Designing a minibinder for a sigma-70 region 4 protein

The target is an RNA polymerase sigma-70 region 4 domain-containing protein from Bacteroidota.

Target sequence: MNGNHNELEAFRKNPNHVVSGIYQTCRPKFIGWGKDATRISVHDLADIFQNAVIIMVLNLESGRLSELIGTLCTYLFGIGKNLVQAFRRKQGRIGLPGDEAFPLTRETDAGIEDAMITAETDAQLWSKVDALGEPGRSLIILTYKEGLNSQEIAEVMGYSSPEVVRQLRKRCLDKIRKS

Starting binder: MTELQKKAIEFYEKIKEQMKENPDLIEAIRLLGRVQAVRFRLQARKEAAESSDSEESEEEVKQFDEMIELMEEAKELLIKAIEENAEEEEEEEE

The predicted pose of the binder on its target:
């Protein structure tokens, strides 16, 4: 269907306008839904929405998001609902999400310092993630920025099982490590 | 102060310096993404320290909390700038 193509093109032409519209129309809908569906504070729901927007913008700016099921707001709701679930797990339990973790669960001072040092080149780090294209880019972001487990990622991204997610994630990590 | 704490402060100051360039909405979102990436890694290390040690890990956790606070301050500044940019574009509708 061609409607999804038009929203992606609108972002390319005027990204600030498209994203501003997201804050004006989609954000109130998400926060309203979250207040009704969860016990999460408005402040935390706003943070969750902001993280979903970051993911969306990074995906769109890569130019590798080739199709969109529904509108950008629908896309954001999909991300946001999974981030809500991850937030609830953190509220109810102490620990890291999922059955697999990127090497961050064994993070050292050197690894954190490298992330900060490459913050001057953070665009290149996230460019390597962007260069994976979809689905790899979203898979890495959902895993490591948003803390979704393999089952949740399979549901969000439309994979048949968490085992498929684990295999694809391993391939993505190998590509990032080699570059 | 550890080397990591010095780097965290340096990173925070660079974010503030970039904000002085009056970033537009997309640029502010990118900066926030960078801040969130660092905050996530710091949180993971803090959680590992909480689970694996006792007395000496309390000081380590405190140091991570201080760095996480800096990232939270950067986040709040960027969120405010993002909200202001979104409101300005809305007001031009007529």
């Amino acid at each position: 269907m061609n409607g999804n193509h038009n929203e992606l093109e609108a972002f390319r032409k005027n990204p600030n306008h498209v994203v501003s519209g997201i804050y004006q129309t989609c954000r109130p809908k998400f926060i309203g839904w979250g207040k009704d569906a969860t016990r999460i504070s408005v402040h935390d729901l706003a943070d969750i929405f902001q993280n979903a927007v970051i993911i969306m913008v990074l995906n769109l700016e890569s130019g590798r998001l080739s199709e969109l099921i529904g509108t950008l707001c629908t896309y954001l709701f999909g991300i946001g609902k999974n981030l809500v679930q991850a937030f609830r797990r953190k509220q109810g339990r102490i620990g890291l999400p999922g059955d697999e973790a990127f090497p961050l669960t064994r993070e050292t001072d050197a690894g954190i310092e490298d992330a900060m040092i490459t913050a001057e080149t953070d665009a290149q780090l996230w460019s390597k993630v962007d260069a994976l294209g979809e689905p790899g880019r979203s898979l890495i972001i959902l895993t490591y920025k948003e803390g979704l487990n393999s089952q949740e990622i399979a549901e969000v991204m439309g994979y048949s099982s968490p085992e498929v997610v684990r295999q694809l994630r391993k391939r993505c990590l190998d590509k990032i490590r080699k570059s | 102060m550890t080397e990591l704490q010095k780097k965290a402060i340096e990173f925070y100051e660079k974010i503030k310096e970039q904000m002085k360039e009056n970033p537009d909405l997309i640029e502010a979102i990118r900066l926030l993404g960078r801040v969130q990436a660092v905050r996530f890694r710091l949180q993971a290390r803090k959680e590992a320290a909480e689970s694996s040690d006792s007395e000496e890990s309390e000081e380590e956790v405190k140091q991570f909390d201080e760095m996480i606070e800096l990232m939270e301050e950067a986040k709040e500044l960027l969120i405010k700038a993002i909200e202001e940019n979104a409101e300005e574009e809305e007001e031009e509708e007529e």

All structures and outcomes here are computed predictions, and none has been measured in the laboratory.

What does E83→F do in the binder's third helix? Predicted affinity is about the same, so the starting design remains the current lead. Glutamate only grazes target R27, whereas phenylalanine rests against Y23 and R27. Contacts with target T108, A119 and E120 disappear, perhaps cancelling that benefit.

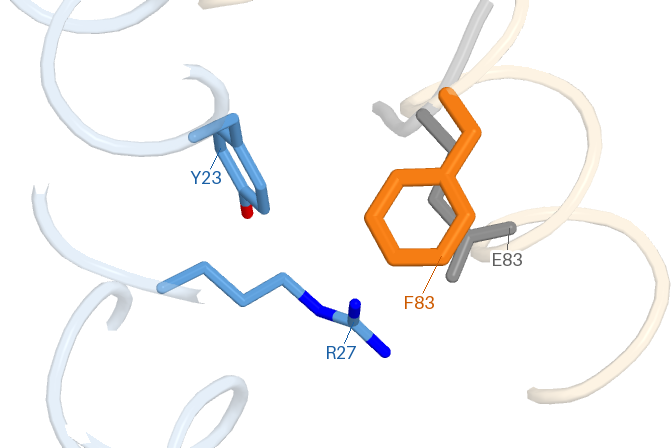
E83→F, with the old side chain gray, the new one orange and target Y23 and R27 blue. The close-ups each come from a single predicted structure, whose polar contacts are dashed; some don't hold up in repeat predictions, and the text doesn't count them.

How do D24→F and L42→F fare together? Predicted binding is far weaker, and both are dropped. Binder loop residue D24 ordinarily hydrogen-bonds to target N16, while L42 in the second helix meets target I112 and M116. The variant cannot be placed reliably, so a lost hydrogen bond and crowding are only possible explanations.

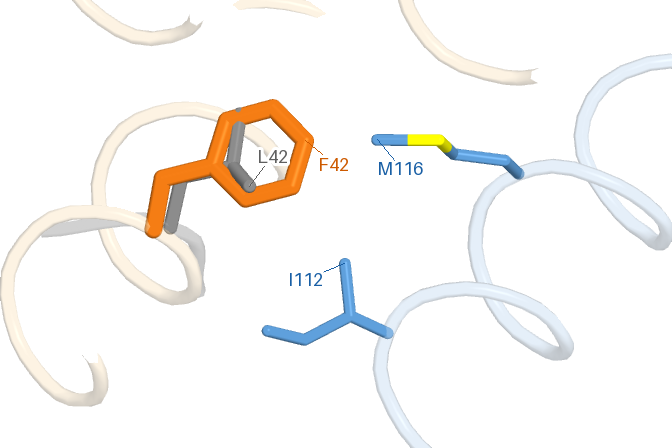
L42→F laid onto the earlier pose, beside target I112 and M116.

What follows from A86→I, in the loop after the third helix? It brings a large predicted gain and becomes the current lead. Both residues touch target Y23, although alanine's backbone hydrogen bond to S20 is lost. The larger, branched side chain probably covers the tyrosine ring better.

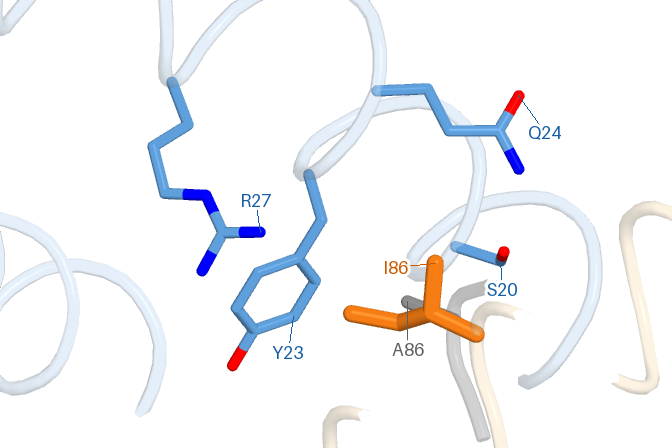
A86→I with target S20, Y23, Q24 and R27.

What if R45→H accompanies I82→L? The pair comes out behind in the prediction and is discarded. In the second helix, R45 forms a salt bridge with target D109 and touches I112; histidine merely brushes A123 and S127 in a shifted pose. Position 82 in the third helix still meets target Y23, making the lost bridge a plausible but unproven cause.

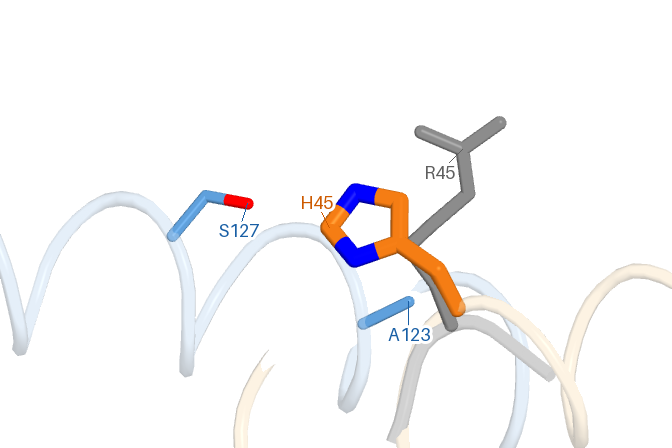
R45→H near target A123 and S127, with the old binder laid onto the new pose.

How does a trial of L32→F and E83→M turn out? Predicted affinity is far lower, so the current lead stands. Phenylalanine keeps leucine's contacts from the second helix to target Q50 and I54, but methionine gives up the salt bridge E83 now makes with target R27. The binder shifts, and its I29 leaves target V57. Either added bulk or lost charge could be responsible.

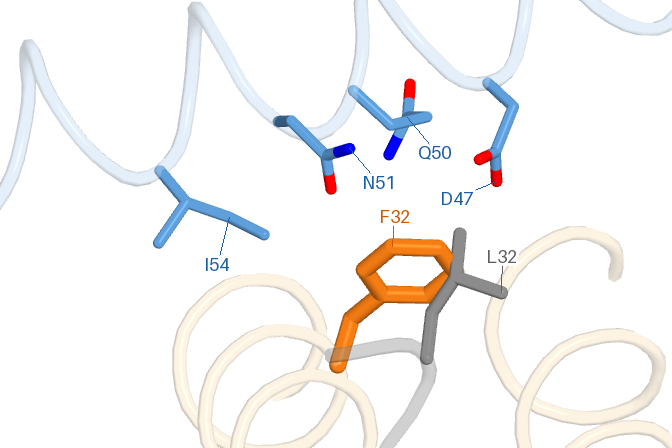
L32→F among target D47, Q50, N51 and I54.

What about I26→L with I86→M? This variant is predicted to bind far worse and is set aside. Early in the second helix, leucine retains target P15, V57 and the backbone hydrogen bond to N16, but loses V19. Methionine touches target S20 as well as Y23, and the pose moves. Both changes preserve hydrophobicity, suggesting that shape matters at one or both sites.

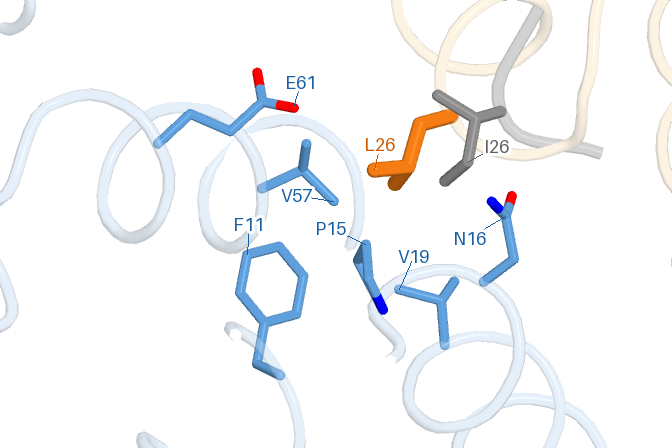
I26→L with target P15, N16, V19 and V57.

What does reversing a charge in the first helix, E3→K, do? Predicted binding is essentially unchanged, and E3 stays. Glutamate has no stable partner and lysine only skims target E113, apparently too little for their opposite charges to matter.

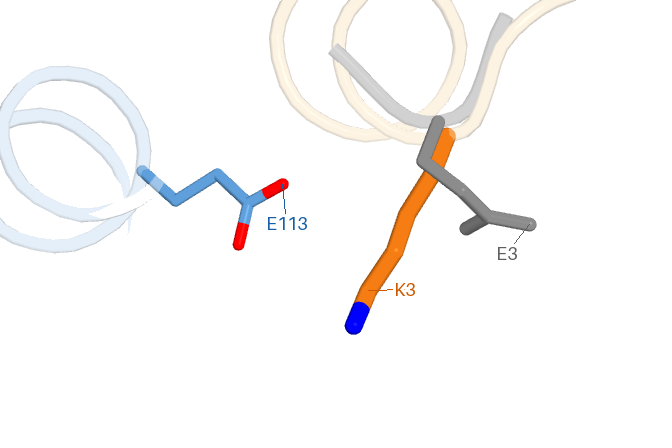
E3→K near target E113.

Where do L25→F and I26→M leave the design? It comes out level in the prediction, and neither is kept. At the start of the second helix, phenylalanine adds target Y23 and methionine adds target F11. However, the pose shifts, and binder positions 24, 25 and 26 lose their hydrogen bonds to target N16. Extra nonpolar contact may be offsetting lost polar anchoring.

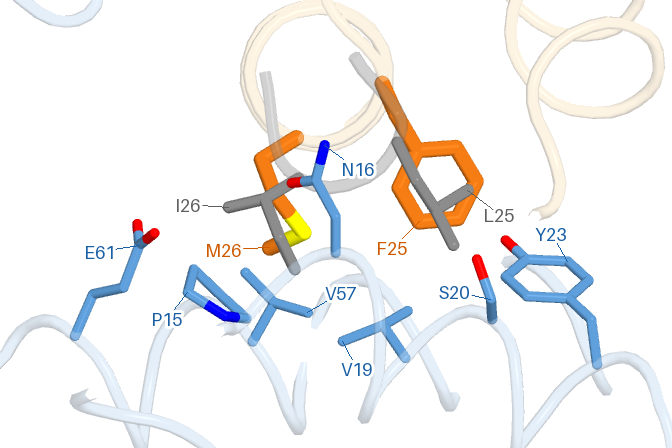
L25→F and I26→M beside target P15, N16, V19, S20 and Y23.

What happens with K75→N and I86→D? The predicted loss is large, and the current lead holds. The changes remove the third-helix charge that pairs with target D47 and the hydrophobic side chain against target Y23. Either could be costly, but no dependable pose emerges to show new contacts.

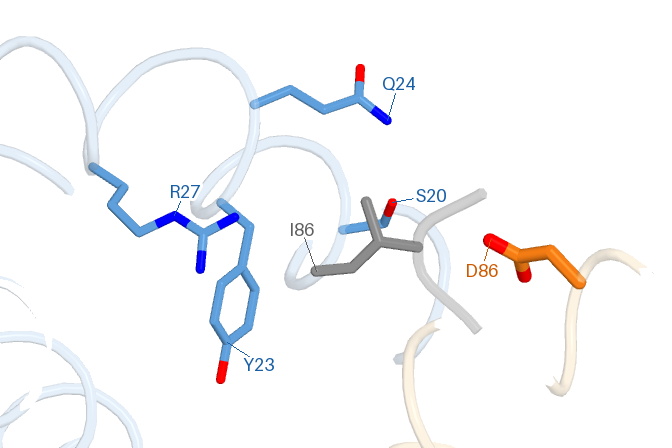
I86→D laid onto the earlier pose, with target S20, Y23, Q24 and R27.

How does G33→M combine with I86→V? Predicted binding is weaker, so neither is adopted. Glycine in the second helix scarcely reaches target I54; methionine meets I54, L58 and E134, while valine touches target S20 and Q24 besides Y23. The accompanying shift breaks the salt bridge to target R27 and brings binder R34 near the likewise positive target R137, which may outweigh the added contacts.

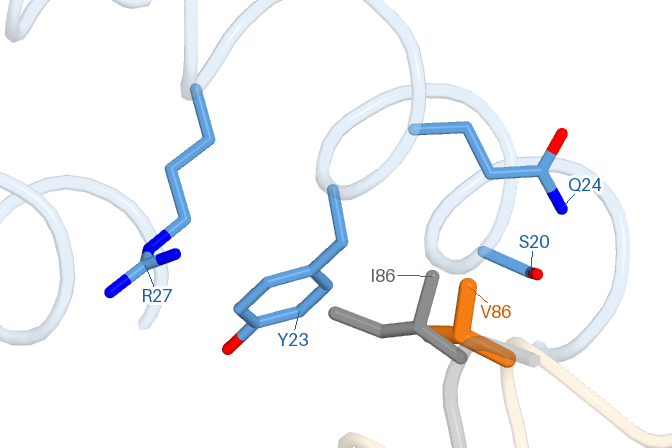
I86→V beside target S20, Y23, Q24 and R27.

What comes of R30→K and A44→M, both in the second helix? Predicted affinity is higher, and both join A86→I in the current lead. Lysine preserves arginine's salt bridge to target E61 and also lies against that residue as the pose adjusts. Position 44 has no lasting target contact before or after. The contacts explain little here, and neither change can be credited alone.

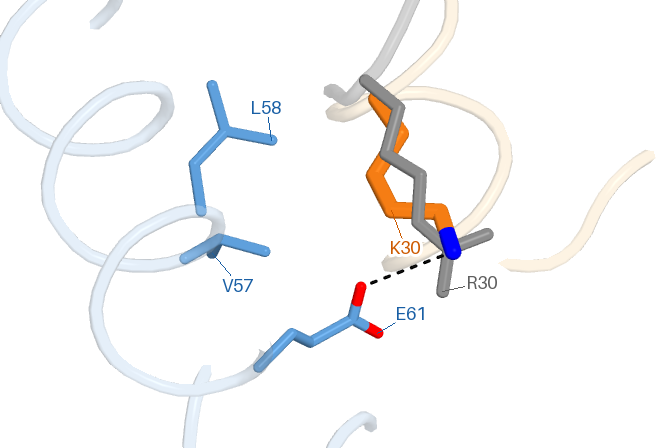
R30→K with target V57, L58 and E61.

What is the effect of L4→N with R41→M? The pair is predicted to bind better and is carried into the current lead. Going into this trial, neither L4 nor R41 holds the target steadily. Asparagine in the first helix now hydrogen-bonds to target W126 and the backbone of A123, while methionine in the second nestles against target L125, W126 and V129. The pose shifts, bringing binder K7 and A8 onto W126 and breaking salt bridges to target D47 and R27. This nonpolar patch plausibly suits methionine better than charged arginine, though the two changes are not separated.

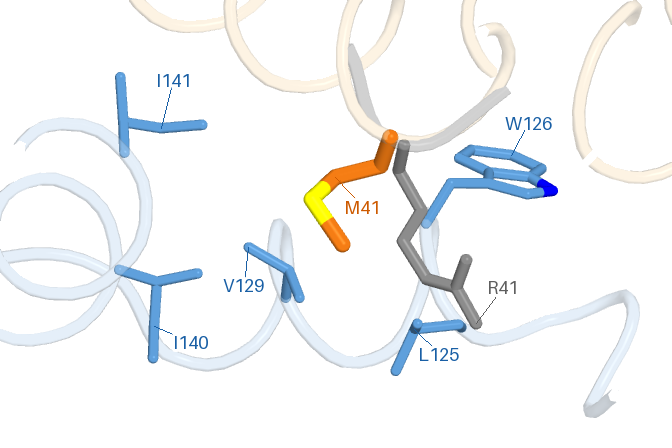
R41→M near target L125, W126 and V129, with the old binder laid onto the new pose.

What does I26→V do? Predicted affinity hardly moves, and isoleucine is retained. The shorter valine loses target V19 and V57 but keeps P15 and the backbone hydrogen bond to N16, which may be enough here.

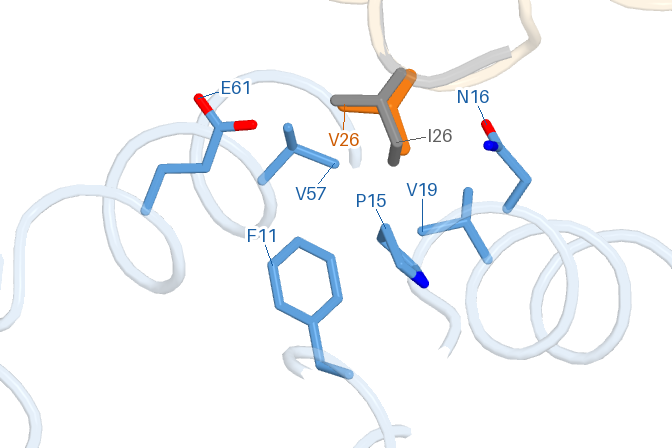
I26→V among target P15, N16, V19 and V57.

How does L32→E with M41→F compare? The prediction is roughly a tie, leaving the current lead in place. Glutamate gives up leucine's contact with target I54 and hydrogen-bonds to Q50. Phenylalanine keeps methionine's partners and adds target I140, I141 and Y144. The changes may each be neutral, or they may cancel.

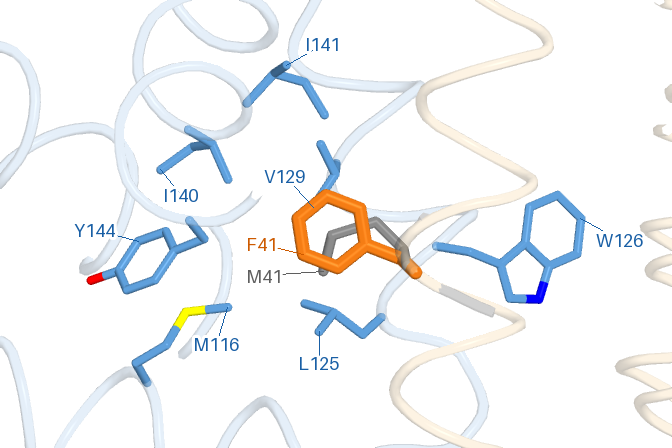
M41→F with target L125, W126, V129, I140, I141 and Y144.

And E47→Y, farther along the second helix? Predicted binding is similar, and the change is not taken up. Neither side chain engages the target consistently, which probably explains the indifference.

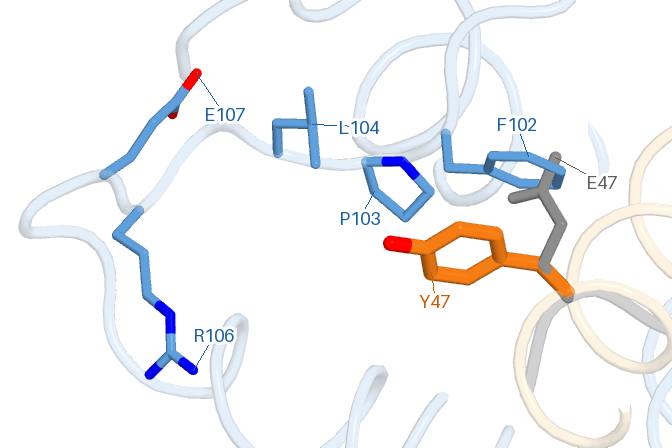
E47→Y with target F102, P103, L104, R106 and E107.

What results from A37→D with I86→V? It is a predicted loss, and both are rejected. Alanine in the second helix touches target R137 and I141; aspartate keeps I141 and forms a salt bridge with R137. Valine still meets target Y23, but binder N4 and K7 lose their hold on target W126, possibly costing more than the bridge returns. Both trials containing V86 fall behind, though neither isolates it.

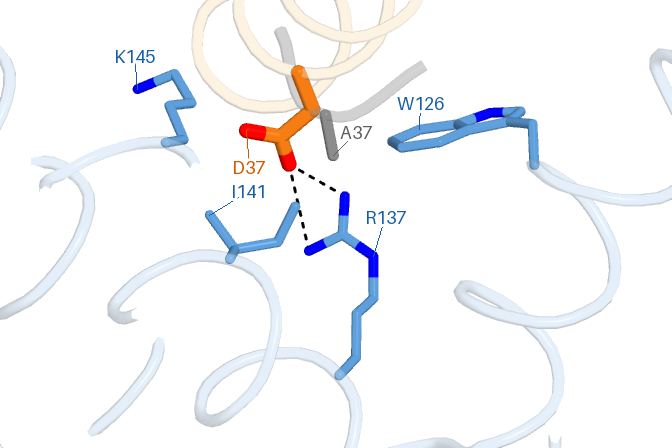
A37→D near target W126, R137, I141 and K145.

The best design overall carries L4→N, R30→K, R41→M, A44→M and A86→I. It is predicted to bind far better than the start, with a confidently modelled interface.

Its sequence: MTENQKKAIEFYEKIKEQMKENPDLIEAIKLLGRVQAVRFMLQMRKEAAESSDSEESEEEVKQFDEMIELMEEAKELLIKAIEENIEEEEEEEE

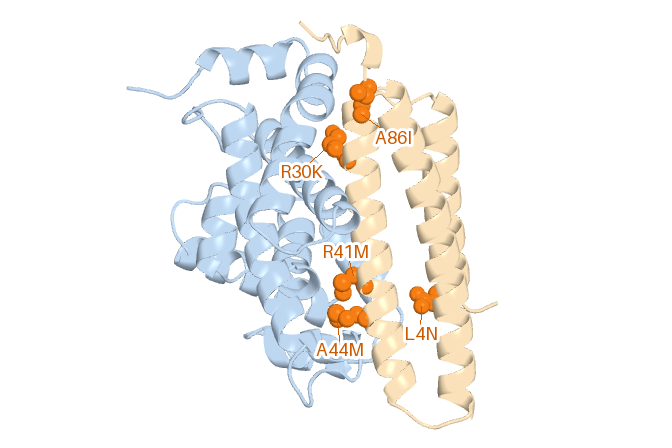
The final complex, with the target pale blue, the binder pale orange and changed side chains as orange spheres.

The predictions favor a binder whose second helix lays nonpolar side chains along the target: L25, I26, I29 and L32 across target V19, I54 and V57, and F40 against target I141 and Y144. Target W126 is surrounded by binder K7, A8, F11, V38 and L42, together with the favored pairing of a hydrogen-bonding N4 and a hydrophobic residue at 41. Isoleucine at binder position 86, against target Y23, has the clearest individual support. Polar contacts complete the modelled interface, with binder positions 24 to 26 hydrogen-bonding to target N16 and a positive residue at 30 pairing with target E61.

The predictions argue against replacing I86 or placing aromatic rings at both 24 and 42, although that evidence comes from paired changes. They also give no reward for extra bulk or a new salt bridge that arrives at the expense of existing contacts with target N16 or W126.